Nanobody mutations at a site on FlgB

The target is FlgB from Planctomycetaceae, a rod protein of the bacterial flagellar basal body. The site combines one face of a helix with neighbouring strands and a short loop.

Target sequence: MLPFPSHIDQVSTLAQVAELRHRVISHNLANVNTPNYQRLDLAFEEDFLKAVRRGSDHRVVQPEIIEEEDFPVGLDGNNVDLDREVGQLQRNSLLFQTYSQILSAHLDSMRRAMQG

Starting nanobody: QVQLQESGGGLVQAGGSLRLSCAASGRTFLINVTGWFRQAPGKEREFVAAIRLSDGNTYDADSVKGRFAISRDNAKNTVYLQMNSLKPEDTAVYYCAATANRKPRSNSSVYFYWGQGTQVTVSS

The two are predicted to dock like this:
Amino acid sequence: MLPFPSHIDQVSTLAQVAELRHRVISHNLANVNTPNYQRLDLAFEEDFLKAVRRGSDHRVVQPEIIEEEDFPVGLDGNNVDLDREVGQLQRNSLLFQTYSQILSAHLDSMRRAMQG
Amino acid sequence: QVQLQESGGGLVQAGGSLRLSCAASGRTFLINVTGWFRQAPGKEREFVAAIRLSDGNTYDADSVKGRFAISRDNAKNTVYLQMNSLKPEDTAVYYCAATANRKPRSNSSVYFYWGQGTQVTVSS
Repeated sequence: MLPFPSHIDQVSTLAQVAELRHRVISHNLANVNTPNYQRLDLAFEEDFLKAVRRGSDHRVVQPEIIEEEDFPVGLDGNNVDLDREVGQLQRNSLLFQTYSQILSAHLDSMRRAMQG
Repeated sequence: QVQLQESGGGLVQAGGSLRLSCAASGRTFLINVTGWFRQAPGKEREFVAAIRLSDGNTYDADSVKGRFAISRDNAKNTVYLQMNSLKPEDTAVYYCAATANRKPRSNSSVYFYWGQGTQVTVSS
């Protein structure tokens, strides 16, 4: 496989983290009725994009799953908000689809160039 | 994705030692903590030990404290479980697992990547 240009590597990284974020959101949704469950969040995109924008080495930025603190809890000690999680799932799915389309277009362009 | 491959299991006499290895490949930037779980026949999966890859901070289950030591070699993307003073009750399938959580965790449900397991059998 040919090496990716830098911007394609960045999109590939974002797609990979979106796959992990999907798992994290799904875990929260699966535990919406679990007493004392603490919601998981995934920290990545803000720090990654800051590094890209500043020209810093964005490859040192790692995703991190954290337990959310300072949040309201329900009567069962669970802090999952179903509507918020569903909204985050929908947003994440759109982002992943967008990243996938960008990567597919690049691969198609590379395939055409090799045929020509 | 992240792929985890365990090795080092086998048959050993009580009082003996084994060293398990967990090699990670693929998108390893997605993992921050690697841990070991074990499951004996007919029992629930049980936490053994975990290590944060960035600084080596560890967390061990009370049942193995002082006998097992978890360590890492980040250059090889490998985590080790040194098992000493083995007892027949340590007999189980040992699973390597990984998570992006920043803290070593004993709750198996937050580990999103798992290896296939390696059998450890301790004879008396």

Residues are numbered sequentially along each chain, without an antibody scheme. The target's helical face runs from Thr13 to His27. Beside it lie Leu40, the loop residues Gln62 and Pro63, and a strand from Glu64 to Glu67. Each design mutates the best nanobody so far, called the incumbent, and is compared with it. All structures and changes in binding described here are computed, not measured.

1. Q: What do I31L in CDR1 and S109A and Y113R in CDR3 do? A: Predicted affinity decreases. In the incumbent, Ile31 grazes target Gln62, Ser109 makes a backbone hydrogen bond to target His27, and Tyr113 rests against target Arg23. The mutant cannot be placed reliably, so its contacts are unknown, but Arg113 might repel the target's arginine.

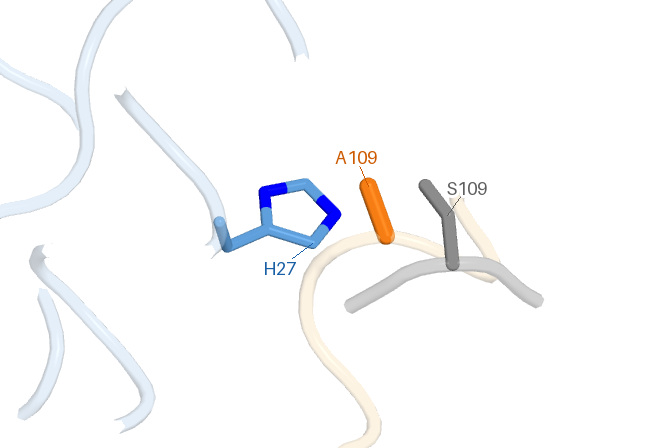
S109A is shown beside target His27, with the old side chain gray, the new one orange and target residues blue. Only one of the repeated predictions is pictured each time, with dashes for its possible hydrogen bonds; only those that persist from model to model count as bonds in the text.

2. Q: How does L30V in CDR1 fare with F112Y and Y113R in CDR3? A: This is a poorer predicted binder, with no dependable pose. The binder's Leu30 only skims the site, but Phe112 nestles among target Leu20, Arg23, Val24, His27 and Ile65. A tyrosine hydroxyl may suit that largely nonpolar surface badly, though the other mutations could also be responsible.

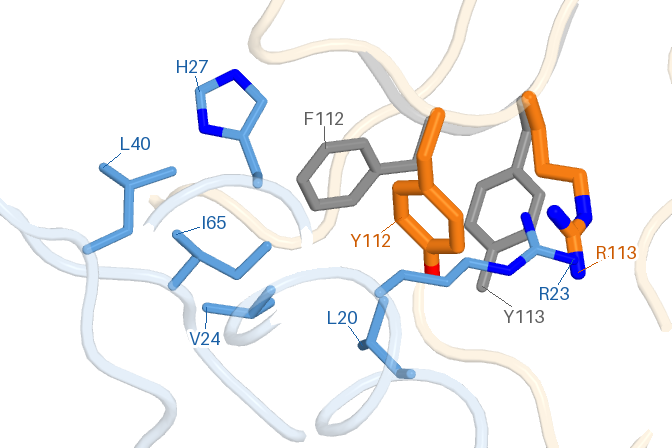
F112Y and Y113R are overlaid on the incumbent's pose near target Leu20, Arg23, Val24 and His27.

3. Q: What follows from F29R in CDR1 and A100R in CDR3? A: The predicted effect is negative. The incumbent's Phe29 lies against target Thr13, Gln16, Val17 and Pro63, while Ala100 touches target Ile65 and hydrogen-bonds to it backbone to backbone. No reliable complex emerges, but long, charged side chains plausibly disrupt such close packing.

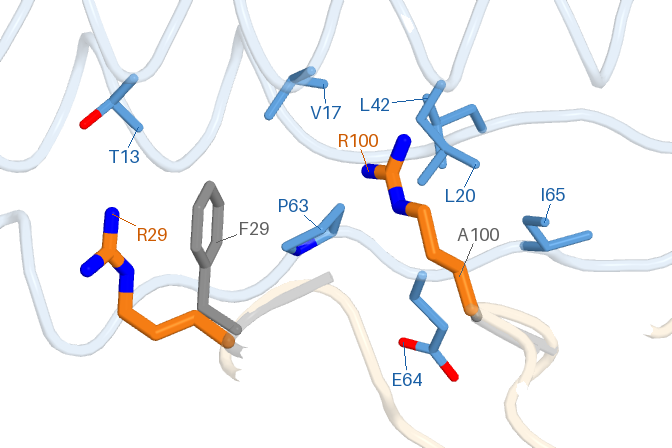
F29R and A100R are laid onto the incumbent's pose near target Thr13, Val17, Pro63 and Ile65.

4. Q: What about F29W, S109Y and F112Q? A: The design is expected to be a weaker binder, and its placement is uncertain. It enlarges the binder's ring beside target Val17, adds bulk near target His27, and replaces the well-packed Phe112 with a polar amide. Either crowding or lost nonpolar contact could explain the result.

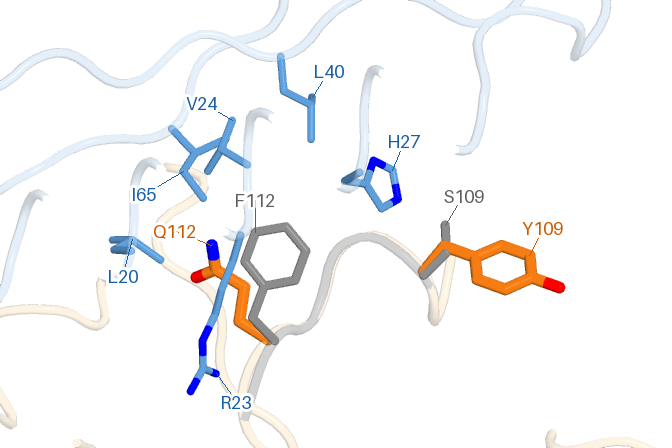
F112Q and S109Y are superimposed on the incumbent's pose beside target Arg23, Val24, His27 and Leu40.

5. Q: How do A100M and R102L, both in CDR3, affect binding? A: By the model, this design is less likely to bind. Leucine cannot keep the salt bridge from binder Arg102 to target Glu64, and methionine may crowd the backbone pairing with target Ile65. Without a trustworthy pose, the cause remains an inference.

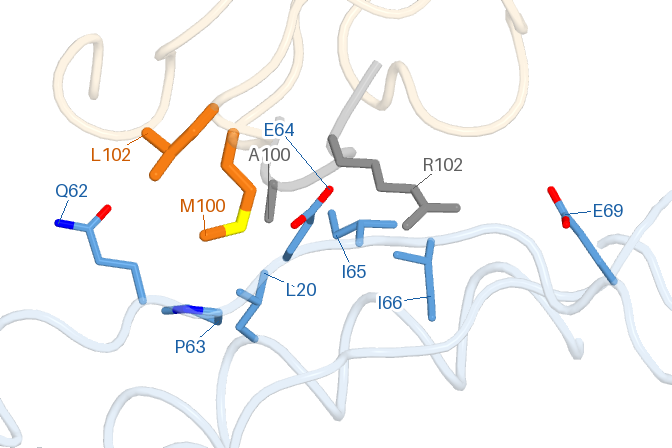
A100M and R102L appear with target Pro63, Glu64, Ile65 and Ile66.

6. Q: What happens with A100N and F112L? A: Predicted affinity falls, and the model settles on no clear arrangement. Asparagine brings a larger, polar group to where Ala100 meets target Ile65. Leucine keeps binder position 112 nonpolar but may cover the target helix less well than a flat ring.

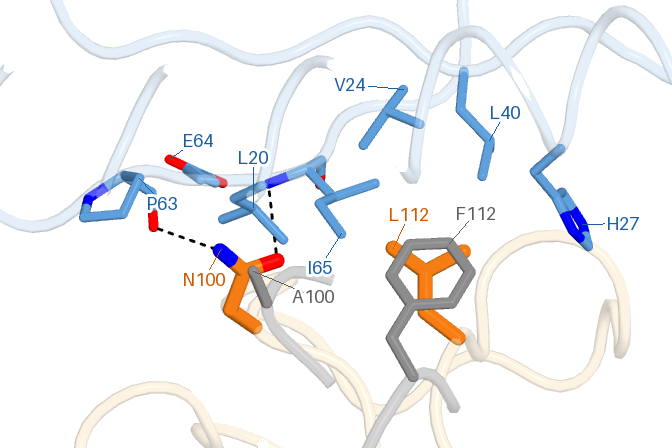
F112L and A100N are shown near target Leu20, Val24, His27 and Ile65.

7. Q: What comes of N32F in CDR1 with V110N and F112Y in CDR3? A: The result is a poorer predicted binder, whose contacts cannot be assigned. Phenylalanine lacks the amide with which Asn32 can hydrogen-bond to the backbone of target Pro63. The other mutations add polarity near target Leu40, which Val110 only brushes, and at the helix, where it may be unwelcome.

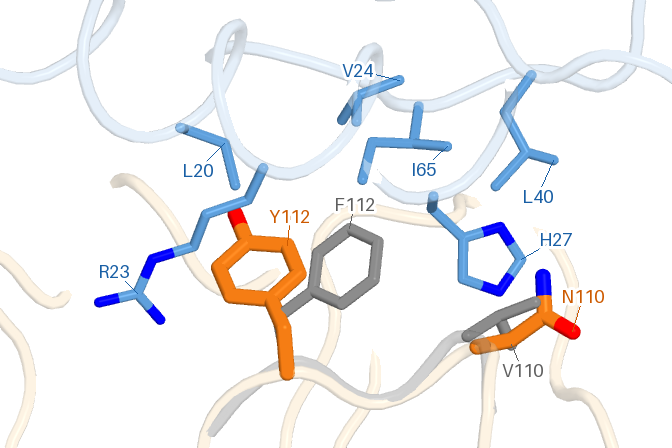
F112Y and V110N are overlaid on the incumbent's pose near target Val24, His27, Leu40 and Ile65.

8. Q: What do S109E and V110I in CDR3 do? A: Predicted affinity is about the same. Glu109 lies against target His27 and hydrogen-bonds to it, replacing serine's backbone bond, while the longer Ile110 makes fuller contact with target Leu40. These added contacts bring no clear gain, and the starting nanobody remains the incumbent.

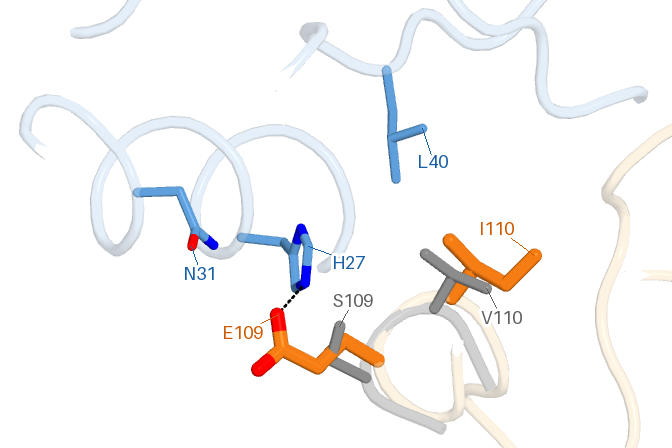
S109E and V110I appear beside target His27, Asn31 and Leu40.

9. Q: How does R27S in CDR1 fare with V110I? A: This is a better predicted binder, and both mutations are carried forward. Ser27 keeps a hydrogen bond to target Gln16 but gives up arginine's packing there and its salt bridge to target Glu19. Ile110 again reaches target Leu40. The extra nonpolar contact may help, but design 8 has it too, so contacts alone do not explain the gain.

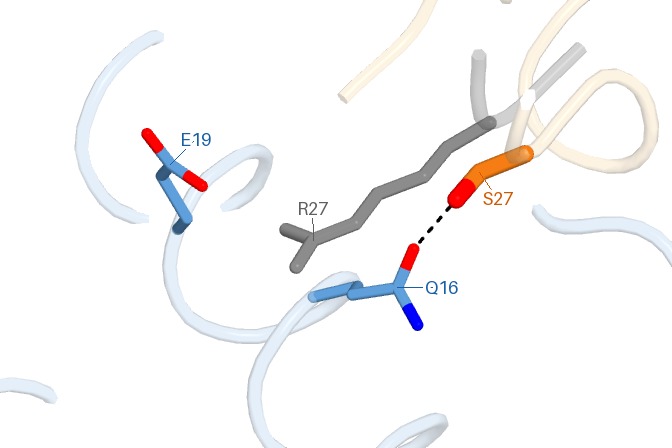
R27S is shown with target Gln16 and Glu19.

10. Q: What follows from N57S in CDR2 with N107E and S109G in CDR3? A: Predicted affinity increases, and this design becomes the incumbent. Binder positions 57 and 107 have no lasting target contact before or after. Ser109 by now only grazes target His27, whereas Gly109 makes a backbone hydrogen bond to it. Glycine's flexibility may help the loop settle, though its share cannot be separated.

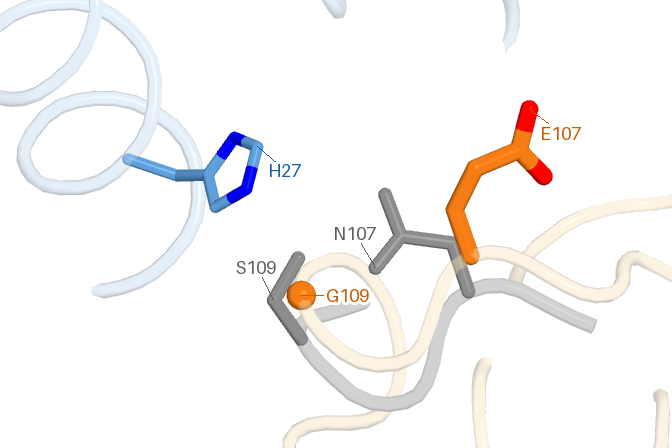
S109G and N107E are drawn with target His27.

11. Q: What about N101M and R105K in CDR3? A: The design is expected to be a stronger binder, and both mutations are kept. Met101 sits against target Ile65, which the incumbent's Asn101 scarcely reaches, and Lys105 preserves the salt bridge to target Glu67. Binder Ile110 gains contact with target His27 as Gly109 loses its bond there. Matching nonpolar side chains while retaining the charge pair plausibly accounts for the gain.

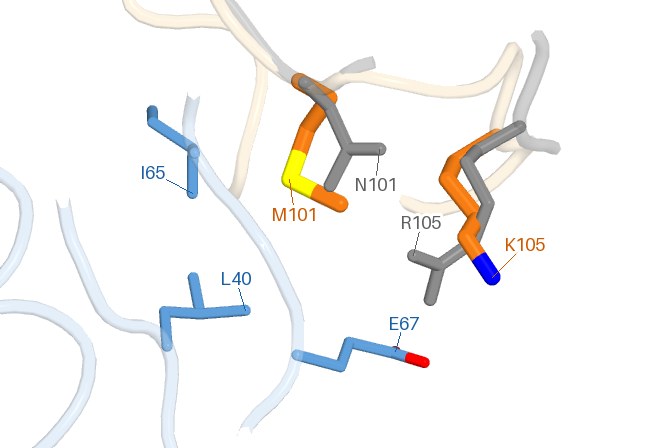
N101M and R105K appear near target Leu40, Ile65 and Glu67.

12. Q: How do S27L and F112M affect binding? A: The predicted effect is negative. Leu27 touches target Gln16 but loses the hydrogen bond. Met112 retains its contacts with target Leu20 and Arg23, yet no longer reaches Val24 or Ile65, suggesting that the ring better spans helix and strand. A new hydrogen bond from binder Asn32 to target Gln62 apparently fails to compensate.

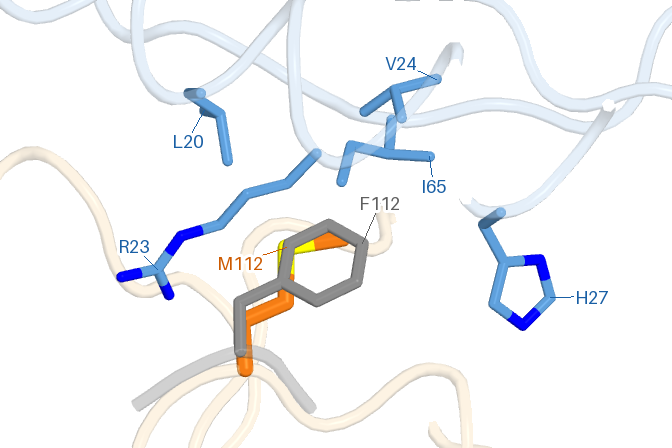
F112M is shown among target Leu20, Arg23, Val24, His27 and Ile65.

13. Q: What happens with M101W and Y113N? A: Predicted affinity decreases sharply. Trp101 spreads beyond target Ile65 onto Leu40, Ile66 and Glu67, but the salt bridges from binder Arg102 to target Glu64 and from binder Lys105 to target Glu67 disappear. Asn113 keeps tyrosine's faint contact with target Arg23 but not Leu20. The bulky indole may be gaining its packing at the expense of the charge pairs.

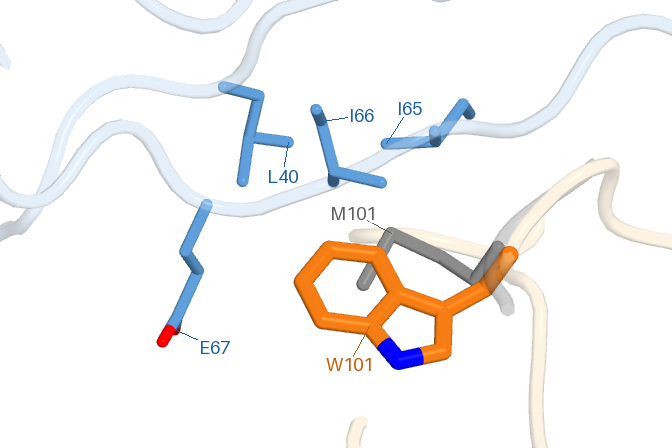
M101W is drawn with target Leu40, Ile65, Ile66 and Glu67.

14. Q: What comes of F29H, N32L and Y113F? A: This is a far poorer predicted binder. His29 exchanges phenylalanine's broad packing for a backbone hydrogen bond to target Gln62. Leu32 touches target Gln62 and Glu64 but loses the bond to Pro63, while Phe113 settles against target Leu20. Binder Arg102 also loses its backbone bond to target Ile65 and its contact with Ile66, and binder Ile110 leaves target His27. Loosening CDR1 may therefore unsettle CDR3 too.

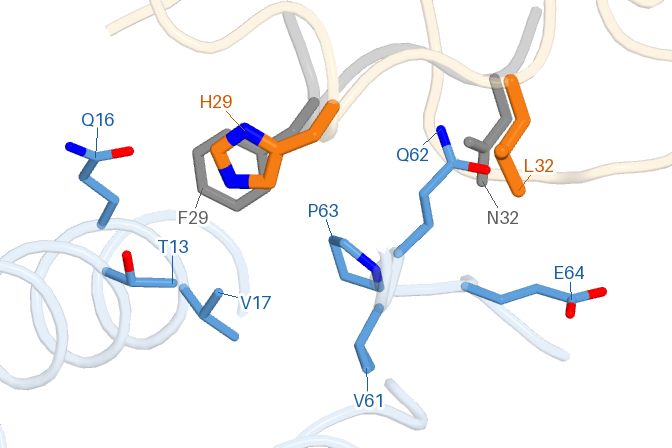
F29H and N32L appear near target Thr13, Val17, Gln62, Pro63 and Glu64.

15. Q: What do L30Y in CDR1, R52K in CDR2 and A100P in CDR3 do? A: By the model, the design is much less likely to bind. Tyr30 hydrogen-bonds to target Gln16 and lies against Leu20 and Pro63. Binder Ser27 and Phe29 both lose hold of target Gln16, with Phe29 now touching target Phe44 and Gln62, so tyrosine may be displacing its neighbours. Lys52 loses a faint contact with target Glu64. Pro100 keeps the packing and backbone bond at target Ile65 and adds contact with Leu20.

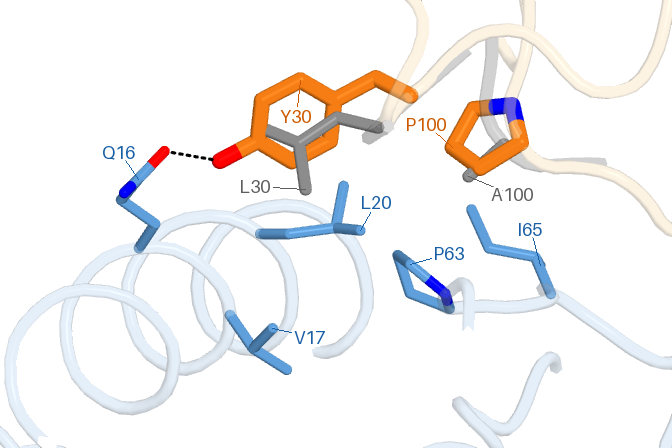
A100P and L30Y are shown with target Gln16, Leu20, Pro63 and Ile65.

16. Q: How does L30K fare with A100V? A: The predicted effect is strongly negative, and no reliable pose is found. Lysine brings charge to where Leu30 skims target Gln16, Val17, Leu20 and Pro63, a mostly nonpolar patch. Valine branches close to the backbone and may hinder pairing with target Ile65.

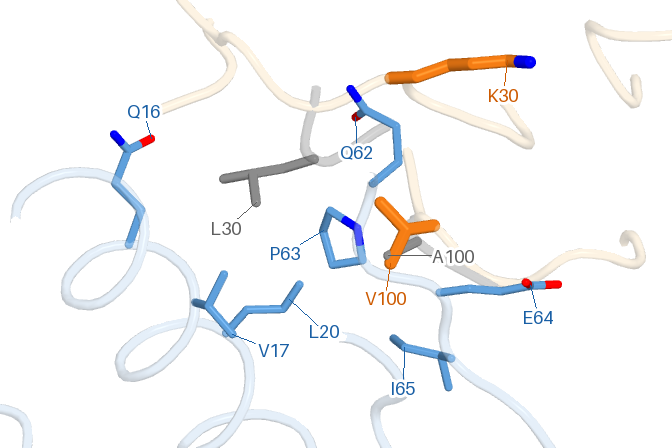
A100V and L30K appear beside target Val17, Leu20, Pro63 and Ile65.

17. Q: What follows from A100Y and I110E? A: The design is expected to be a much weaker binder, and its contacts are unresolved. Tyrosine may not fit where Ala100 meets target Ile65. Glutamate replaces the nonpolar side chain resting on target His27 with a charge that could be costly to bury.

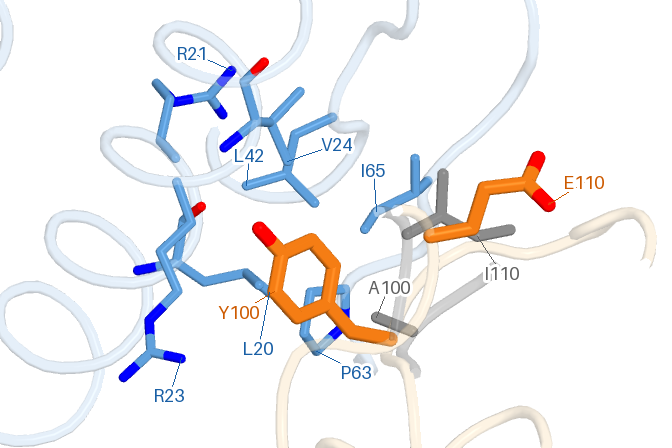
A100Y and I110E are laid onto the incumbent's pose near target Leu20, Arg23, Val24 and Ile65.

18. Q: What about F29R, A100F and I110A? A: Predicted affinity drops steeply, and the model cannot place the nanobody with confidence. The binder loses its ring against target Val17 and Pro63, gains bulk at target Ile65, and has less reach toward target His27. Any of these could undermine the fit.

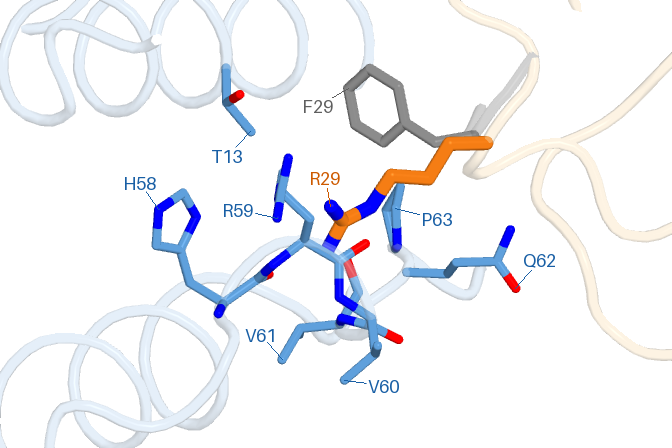
F29R is overlaid on the incumbent's pose near target Thr13, Val61, Gln62 and Pro63.

The best overall is design 11, which carries R27S, N57S, N101M, R105K, N107E, S109G and V110I. It is a far better predicted binder than the starting nanobody, and its interface is modelled with confidence.

Final nanobody: QVQLQESGGGLVQAGGSLRLSCAASGSTFLINVTGWFRQAPGKEREFVAAIRLSDGSTYDADSVKGRFAISRDNAKNTVYLQMNSLKPEDTAVYYCAATAMRKPKSESGIYFYWGQGTQVTVSS

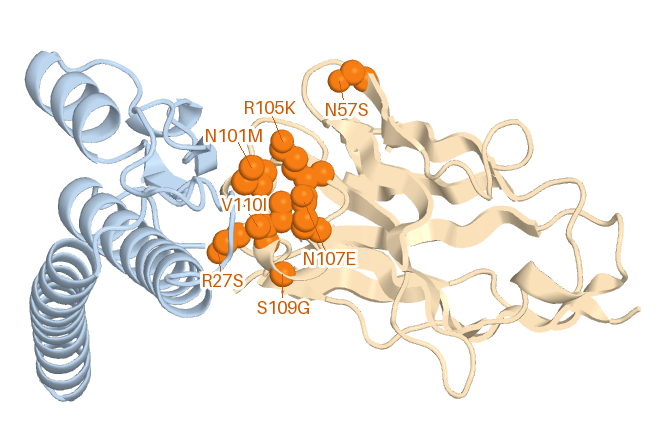
The whole final complex shows the target in pale blue and the binder in pale orange, with side chains that differ from the start as orange spheres.

Against this target, the predictions favor two phenylalanines that link the helix to its surroundings. Binder Phe29 covers target Thr13, Gln16, Val17 and Pro63, and binder Phe112 covers target Leu20, Arg23, Val24 and Ile65. Along the strand, they favor a small Ala100 pairing its backbone with target Ile65, a flexible, nonpolar Met101 beside it, and positive charges at binder positions 102 and 105 facing target Glu64 and Glu67.

At the edges, the favored binder has Gly109 next to a nonpolar Ile110, which rests on target His27. Its polar Gln1, Ser27 and Asn32 hydrogen-bond to target Glu19, Gln16 and the Pro63 backbone, respectively.

The predictions argue against replacing either phenylalanine, enlarging Ala100, putting tryptophan at position 101 or giving up the strand's salt bridges. Designs that alter binder Leu30, Asn32 or Tyr113 also fare worse. Because every design changes several residues together, these preferences are inferred from combinations, with the most repeated support at Ala100 and Phe112.